Side-chain requirements of a minibinder against pyrrolidone-carboxylate peptidase

A surface that mixes exposed hydrocarbon with charged groups poses a double problem: a binder must cover the nonpolar side chains without cutting the charges off from water or a partner. The site considered here, on pyrrolidone-carboxylate peptidase from Aliivibrio fischeri, is of this kind, with hydrophobic strand residues bordered by polar and charged loops. All structures and effects on binding described below were computed, and none was measured at the bench.

The target sequence was: MKKILITGFEPFGNDKINPALEAVKLIAGRKLNGGEIVICQVPVVRYKSIETVKQAIEEQQPYAVITVGQASGRAAITPERIAINVDDFRIPDNEGIQVIDEPVVAGGPDAYFTTLPIKAMVSEIQAQGIPATVSNTAGTFVCNHLFYGIQHYLKDTNVRHGFVHIPLLPEQSVDGSQPTMKLEQIAEGLAIAAQAIIDNDSDIQQGAGTIC

The starting design, a three-helix minibinder of 71 residues, was: SNLTIREKLKLYHEQGGKSEELERQILQMIAAALEEELKDPNVPDAEEAEEFAAVLRRIAARLEARERARQ

In silico complex, binder last:
């Protein structure tokens, strides 16, 4: 029974909801073919976000981790290809931290690539009629920060990890100007992604890195 | 010989994630893909995406300089 840990960020600032947290709540404890979903809420805070997910990994001992955050302006579920060792916060985080052009991990590598099978994830999501595509930029705010930090933490382990950005919910685009996705579609897309990770396990067990 | 990003990433991981040459090539390809996406005037958060692409280019340039210094 493989645990897939899927994280969702808390609401940012004065927002009442975050679609990532709301979506993962809908699929918490869901049984998959050969696995199950466990979840973790993550603060929108430099370093504390990373420590929270590290603790969840230590407690749950997951087979794989999917970290999830919202991205305004995107109409599709977008697994991210690459994290960079740069914090460049255009706005403060939820504890008022704002840093400009600093490393996520001092002395760490410049970048980490995802270790999830993101092409397979996208293909399986698309097969169910849910928009999905691979993204080439996770930004330089708390989403990229968390992505990089967990890649770094897991770099010498067999635990797979990547970041997925998701659209806003319809209620978050009050004037209709932003693309959105219904909460149930986001949640189902994340569950399909988790199953896709499990379904690509046989390639990894043969010593081949079937990643990206 | 015109491998995709996915194919180059597969080779990179098969080599233990240690090949600076493959890392540089992959970074250059990702940066180019992102720069092509940025030609669309409706791309969301274009300024942040431009910054991200610039970082990828700087990393690739740093790797290239290390390669030349070894010759």
């Amino acid at each position: 029974m493989k645990k897939i840990l899927i994280t969702g960020f808390e609401p940012f600032g004065n927002d009442k909801i975050n679609p990532a947290l709301e979506a993962v709540k809908l699929i918490a404890g869901r049984k998959l073919n050969g696995g199950e979903i466990v979840i973790c809420q993550v603060p929108v805070v430099r370093y504390k976000s990373i420590e929270t997910v590290k603790q969840a990994i230590e407690e749950q001992q997951p087979y794989a981790v999917i970290t999830v955050g919202q991205a305004s302006g995107r109409a599709a579920i977008t697994p991210e290809r690459i994290a960079i060792n740069v914090d460049d916060f255009r706005i403060p985080d939820n504890e008022g931290i704002q840093v400009i052009d600093e490393p996520v991990v001092a002395g760490g590598p410049d970048a980490y690539f995802t270790t999830l099978p993101i092409k397979a994830m996208v293909s399986e999501i698309q097969a169910q009629g849910i928009p999905a595509t691979v993204s080439n930029t996770a930004g330089t705010f708390v989403c990229n920060h968390l992505f990089y930090g967990i890649q770094h933490y897991l770099k010498d382990t067999n635990v797979r990890h990547g970041f997925v950005h998701i659209p806003l919910l319809p209620e978050q685009s009050v004037d209709g100007s932003q693309p959105t996705m219904k909460l149930e579609q986001i949640a189902e897309g994340l569950a399909i992604a988790a199953q896709a990770i499990i379904d690509n396990d046989s390639d990894i067990q043969q010593g081949a890195g079937t990643i990206c | 010989s015109n491998l995709t990003i996915r194919e180059k990433l597969k080779l990179y991981h098969e080599q233990g994630g240690k090949s600076e040459e493959l890392e540089r090539q992959i970074l250059q390809m990702i940066a180019a893909a992102l720069e092509e996406e940025l030609k669309d005037p409706n791309v969301p958060d274009a300024e942040e995406a431009e910054e991200f692409a610039a970082v990828l280019r700087r990393i690739a340039a740093r790797l290239e300089a290390r390669e030349r210094a070894r010759q």

Each mutant carried changes to the binder and was compared with the running best from which it was made, initially the starting design.

The first mutant was H13D/I30W/A33L/R58Q. In helix 2, I30 had rested against target R81, I82, F113 and N136; H13 and A33 had only grazed the target, and R58 had no steady partner. Predicted affinity decreased sharply, and no reliable pose emerged. Tryptophan may have been too large for so enclosed a position.

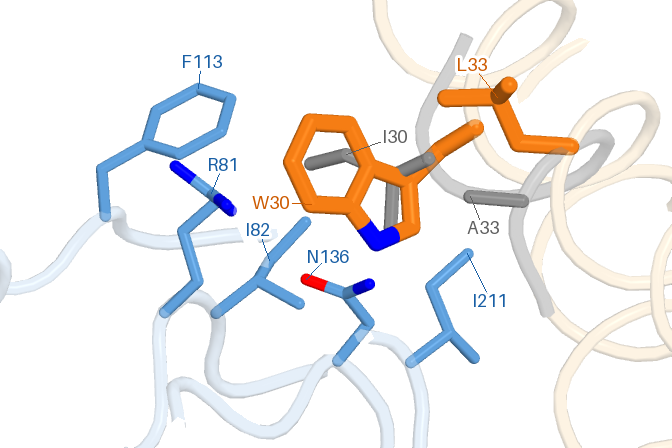
I30W and A33L near target R81, I82, F113 and N136, with old side chains gray, new ones orange and target residues blue. In every panel, a dashed line is a polar contact in that particular model; the discussion ignores those that don't recur across predictions.

In R6Y/D45Q/V55I, the original residues had touched target K119 and C212 (R6), S72 (D45, faintly) and I84 (V55). The combination was expected to hurt. Q45 hydrogen-bonded to target S72 and I55 reached target V86, but Y6 lost target C212 and binder E37 lost its hydrogen bond to target N136. The losses apparently outweighed the gains.

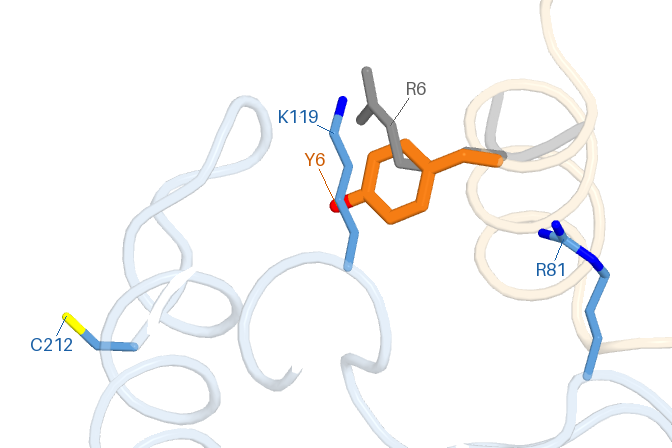
R6Y beside target R81, K119 and C212.

Y12W/E14D/I26V/E51P replaced two residues lying on target F113, Y12 and I26, along with the unengaged E14 and with E51, which had paired with target R90. It was predicted to diminish binding greatly, and the binder could not be placed with confidence. Proline, lacking a backbone amide hydrogen, may have disrupted helix 3.

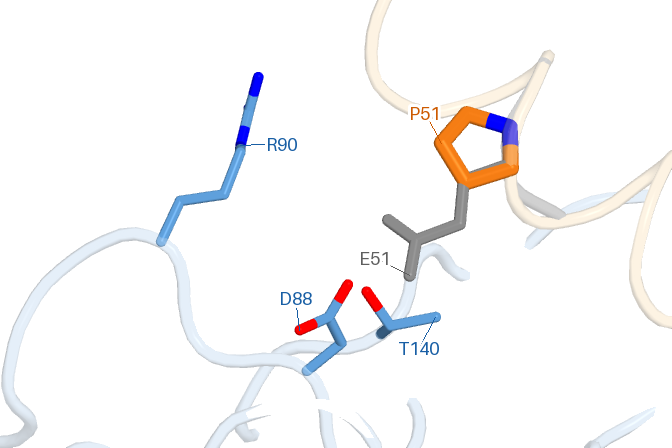
E51P with target D88, R90 and T140.

H13L/I26W/L34H/E47W altered the helix 2 contacts of I26 with target F113 and of L34 with target N136 and T137, plus two marginal positions. A large decrease in predicted affinity followed. Without a trustworthy pose, the contacts offered no explanation.

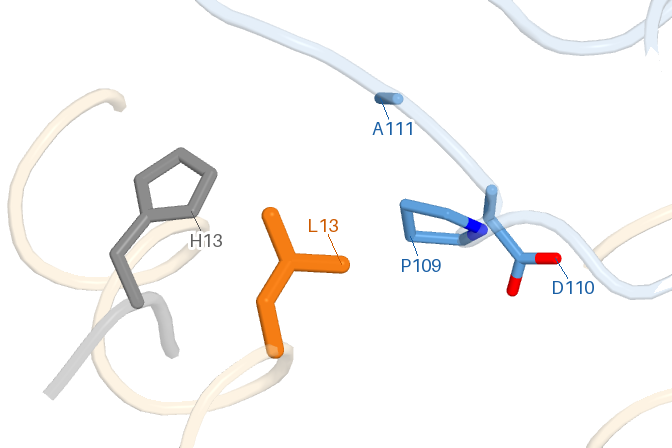
H13L near target P109, D110 and A111, with the old binder overlaid on the new pose.

In K10A/E37Q/D45E/F52V, the most extensively engaged residue had been F52 of helix 3, against target I82, I84, T137 and G139; E37 had bonded to target N136. This mutant was expected to hurt badly. Although E45 formed a salt bridge with target R74 and A10 met target I204, V52 retained only target I84 and T137, and Q37 lost the hydrogen bond. Either loss could have contributed.

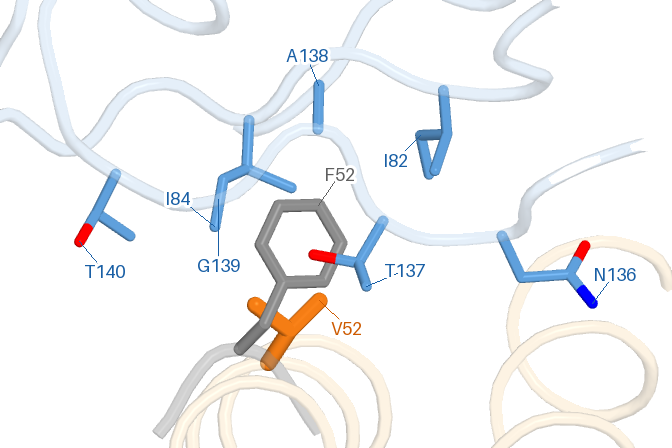
F52V among target I82, I84, T137 and G139.

R6M/L34Y/E51L changed one residue per helix, previously in contact with target K119 and C212, N136 and T137, and R90, respectively. Predicted affinity fell steeply, leaving no dependable pose. Removing two charges while enlarging residue 34 may have suited these polar surroundings poorly.

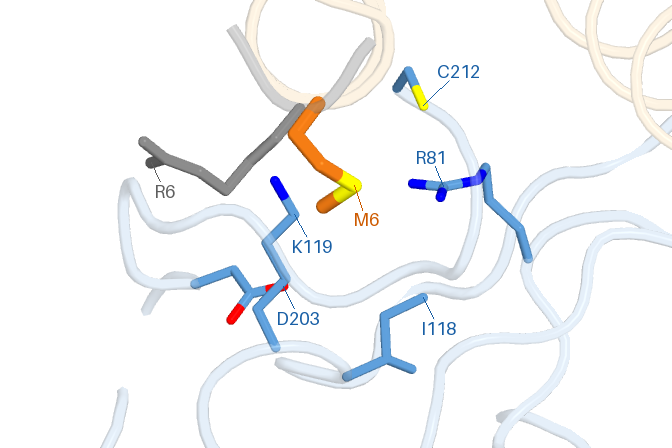
R6M near target R81, K119, D203 and C212.

I26F/I30W/F52H/I59K replaced hydrophobic residues that together had covered target F113, I82, I84 and D110, among others. The set was predicted to diminish binding severely. No convincing complex formed, plausibly because helix 2 became crowded as helix 3 became more polar.

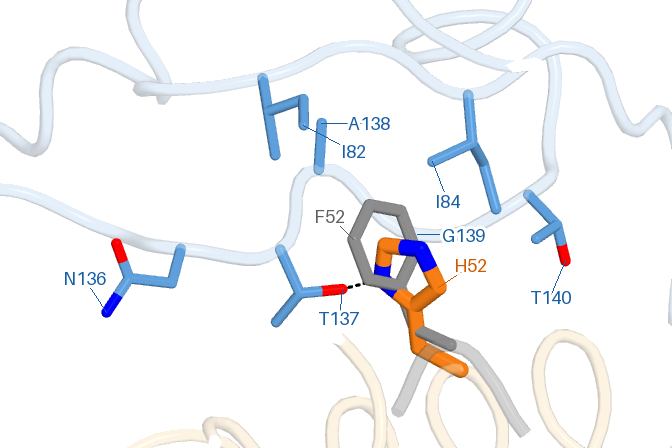
F52H among target I82, I84, T137 and G139.

H13N/E48N/F52A/V55W centered on helix 3, where E48 had touched target G139 and both F52 and V55 had touched target I84. Predicted affinity decreased greatly. In a shifted pose, N48 bonded to target R90 and W55 spread over target I84, N85 and D110, but A52 scarcely reached target T137. Bulk at 55 seemingly could not replace the packing lost at 52.

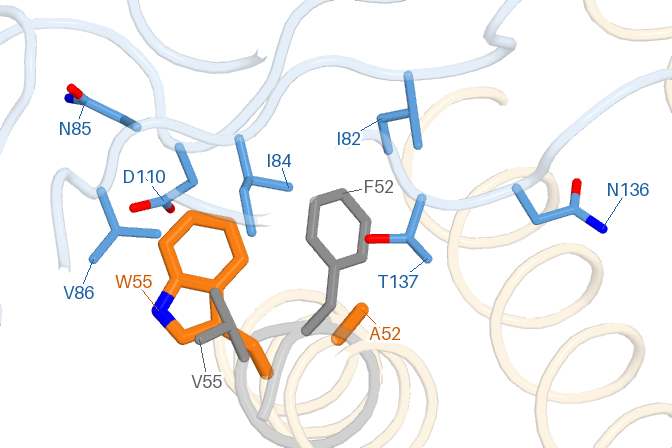
F52A and V55W with target I82, I84, N85, D110 and T137.

Before Y12L/A33L/E48N, Y12 had leaned on target F113, A33 had brushed target N136, and E48 had met target G139. These changes were expected to hurt substantially. The pose was uncertain, so loss of the aromatic ring at 12 remained only one possible cause.

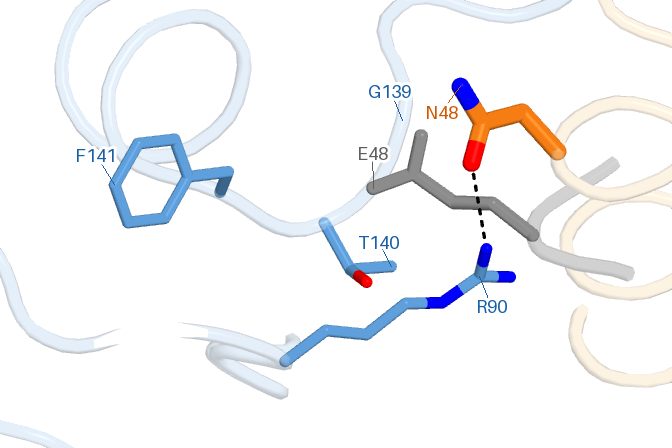
E48N beside target R90, G139 and T140.

H13F/F52Y placed a phenyl ring where H13 had skimmed target T114 and added a hydroxyl to the ring lying on target I82 and I84. The pair was predicted to diminish binding markedly. F13 gained contacts including target F113, and Y52 hydrogen-bonded to target N144 and the backbone of A138 and G139. However, the binder moved, separating its E23 from target F113 and its I30 from target I82. New contacts can apparently cost more than they return.

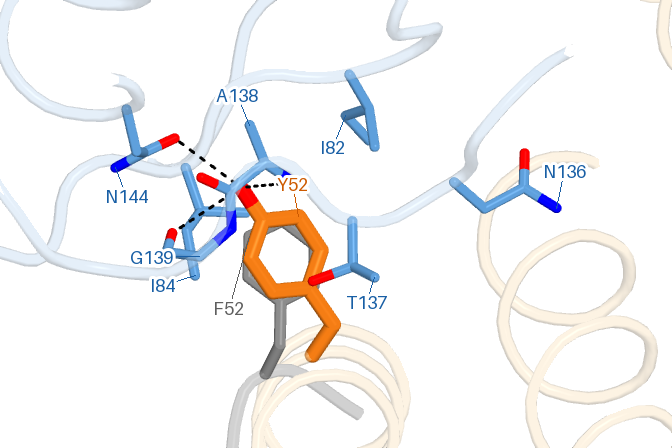
F52Y with target I82, I84, A138, G139 and N144.

H13I/E14T involved only helix 1, where H13 had lightly touched target T114 and E14 had no lasting contact. Predicted affinity decreased. I13 met target I211, while binder R6 left target C212 and, with binder K10, bonded to nearby target backbone. These contacts did not clearly explain the decline.

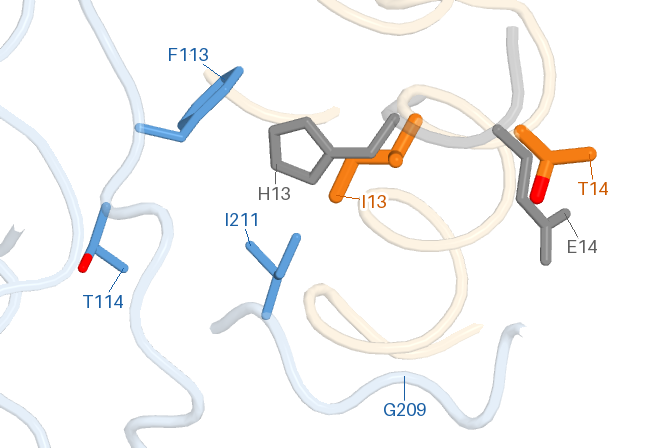
H13I and E14T near target F113, T114 and I211.

E51K/F52V reversed the charge of E51, which had paired with target R90 but lain close to the like-charged target D88, and shrank the residue covering target I82, I84, T137 and G139. It was predicted to boost binding and became the running best. K51 had no steady partner in this model, and V52 kept target I84 and T137. Relief of repulsion from target D88 was a plausible reason. F52V had also appeared in a much poorer mutant, so its own contribution was unresolved.

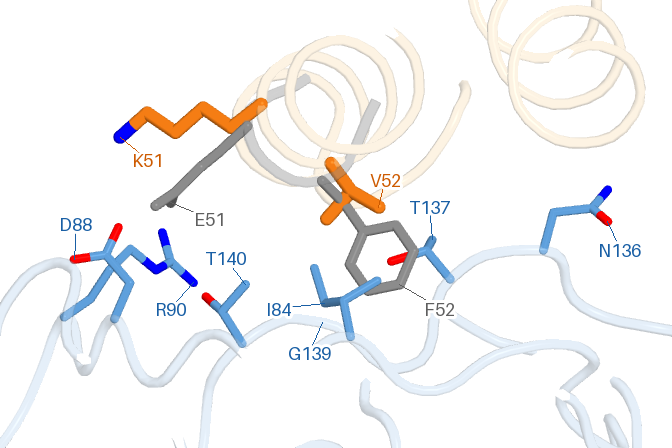
E51K and F52V with target I84, D88, R90 and T137.

On that background came L27F/D45E/I59A. L27 had touched target F113, the loop residue D45 had grazed target S72 and R90, and I59 had rested on target D110. Predicted affinity increased slightly, and all three changes were carried forward. The pose shifted, with F27 spanning target I82, A111 and F113, E45 pairing with target R74, and A59 staying on target D110. Binder E47 and E48 also paired with target R90. Lost contacts, including the bond from binder E37 to target N136, may have limited the gain.

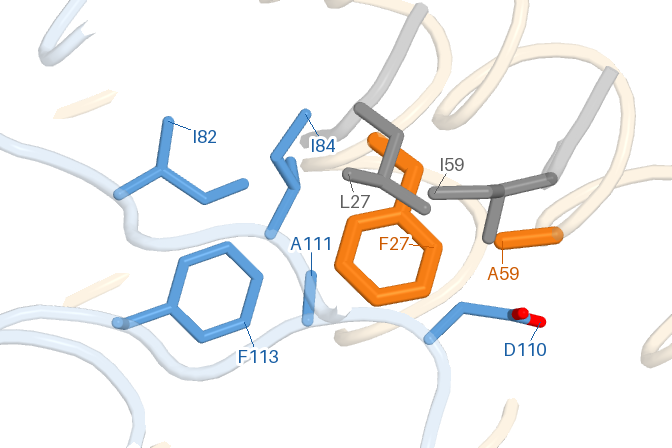
L27F and I59A with target I82, D110, A111 and F113.

Y12F/F27L/A60I removed the hydroxyl from a ring on target F113, reverted the residue spanning target I82, A111 and F113, and enlarged the noncontacting A60. It was expected to hurt and was set aside. F12 kept its contact and I60 made none, whereas L27 reached only target F113. This suggested, without isolating it, a benefit from the ring at 27.

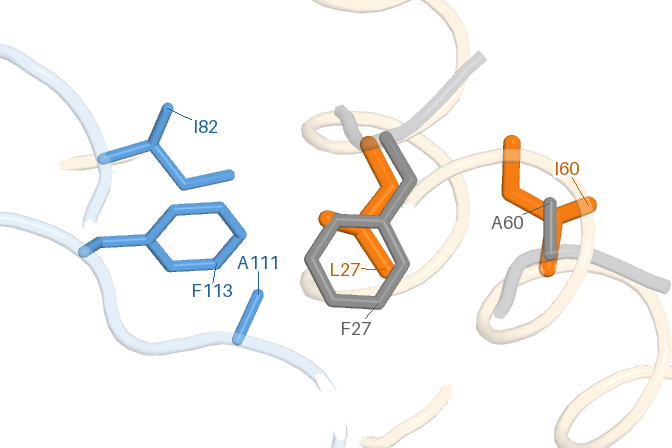
F27L and A60I with target I82, A111 and F113.

In E14Y/E23F/I30K/L56F, E14 had been free, while E23 had lain on target F113, I30 on target R81, I82 and N136, and L56 on target I82. Predicted affinity dropped far below the running best, with no reliable pose. Lysine at 30 would probably have buried a positive charge beside target R81.

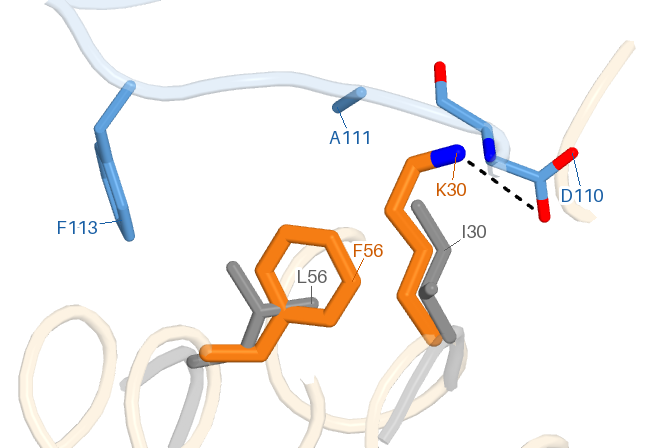
I30K and L56F near target D110, A111 and F113, with the old binder overlaid on the new pose.

K10N/E23L/L34S/E48L replaced residues that had contacted target D203 (weakly), F113, N136, and R90 and G139, respectively. It was predicted to diminish binding strongly. The binder's placement was unresolved, although leucine at 48 could not have preserved the salt bridge to target R90.

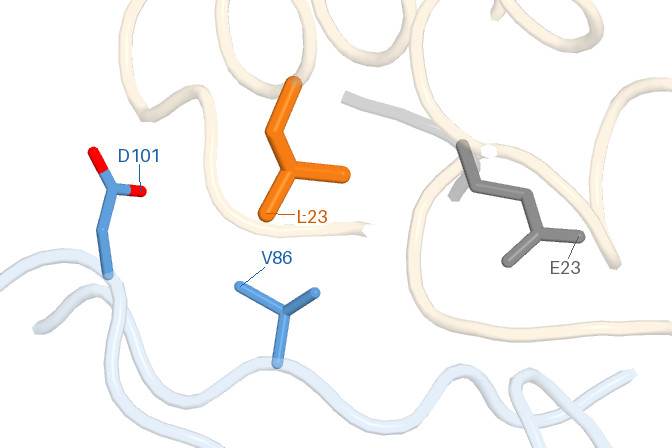
E23L near target V86 and D101, with the old binder overlaid on the new pose.

For L9M/A33D/A69E, L9 had sat on target F113, A33 had just reached target N136, and A69 had no stable contact. Predicted affinity was essentially unchanged, and the running best was retained. M9 added target R81, while D33 still only brushed target N136, perhaps being too short to do more.

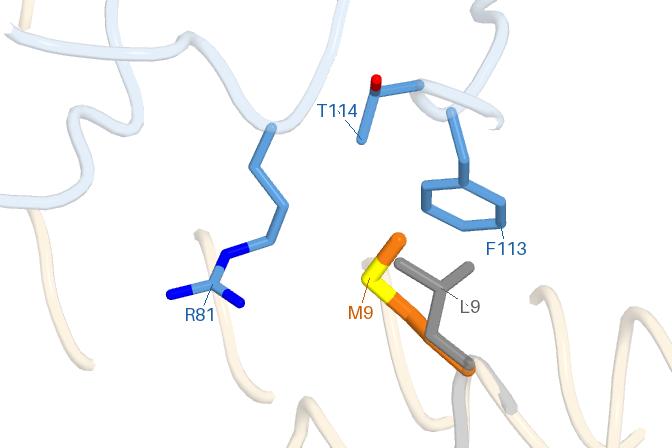
L9M beside target R81, F113 and T114.

I26L/I30Y altered neighboring turns of helix 2, where I26 had touched target F113 and I30 had touched target R81, I82 and N136. The pair was expected to hurt considerably. L26 kept its contact. Y30 hydrogen-bonded to target R81 and met F113 but gave up I82 and N136, and binder E48 lost its salt bridge. As with tryptophan, a large ring seemed to fit poorly here.

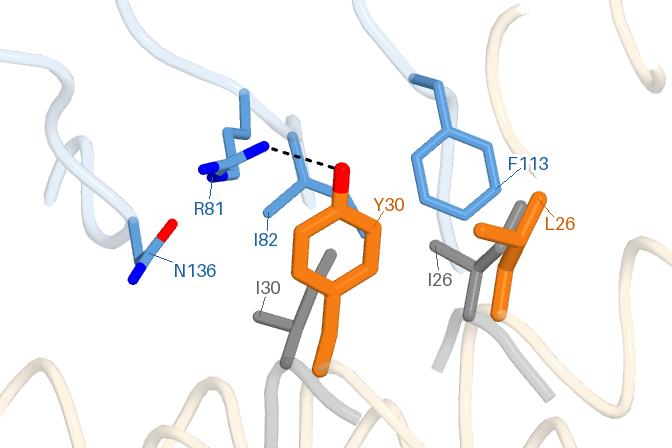
I30Y and I26L among target R81, I82, F113 and N136.

R6D/I26L/A33E/E48D changed residues that had touched target K119, F113, N136 (faintly), and R90 and G139, respectively. Predicted affinity increased, making this the running best. D6 and E33 both formed salt bridges with target R81, and E33 also hydrogen-bonded to target N136, while L26 and D48 preserved the earlier contacts. Charge pairing around target R81 was the likeliest reason, with glutamate at 33 reaching where aspartate had not. The presence of I26L here also pointed to I30Y as the preceding mutant's liability.

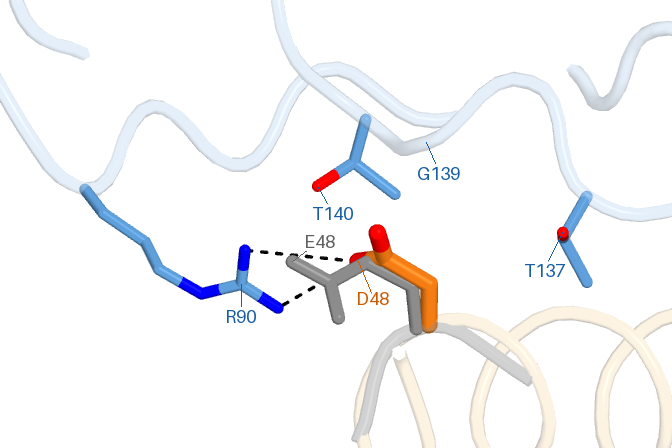
E48D beside target R90, T137, G139 and T140.

This mutant was the best overall, with a confidently modelled interface and predicted binding far better than that of the start. It carried R6D/I26L/L27F/A33E/D45E/E48D/E51K/F52V/I59A, giving the sequence: SNLTIDEKLKLYHEQGGKSEELERQLFQMIAAELEEELKDPNVPEAEDAEKVAAVLRRAAARLEARERARQ

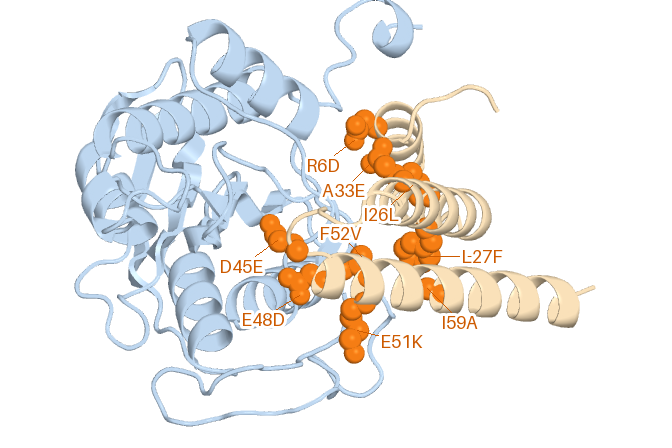
The whole final complex, with the target pale blue, the binder pale orange and side chains that differ from the start as orange spheres.

Taken together, the predictions favored a closely fitted hydrophobic center. Binder L9, Y12, E23, L26, F27 and I30 surrounded target F113, with the ring of binder F27 extending to target I82 and A111. Modest aliphatic side chains at binder 52, 55 and 56 covered target I84 and I82. Around this center, the predictions favored complementary charges: acids at binder 6 and 33 for target R81, at 45 for target R74, and at 47 and 48 for target R90. Bases suited binder 51, which paired with target D88 and D101 in the final model, and binder 62, opposite target D110.

The predictions disfavored mutants with large aromatic residues or lysine at binder 30, replacements of binder Y12, E23 or L34, proline within helix 3, or alanine, histidine or tyrosine at 52. Because changes always came in groups, these remain inferences about individual positions. The favored pattern was to keep isoleucine at 30, avoid crowding the center, and give the target's bordering charges oppositely charged partners long enough to reach them.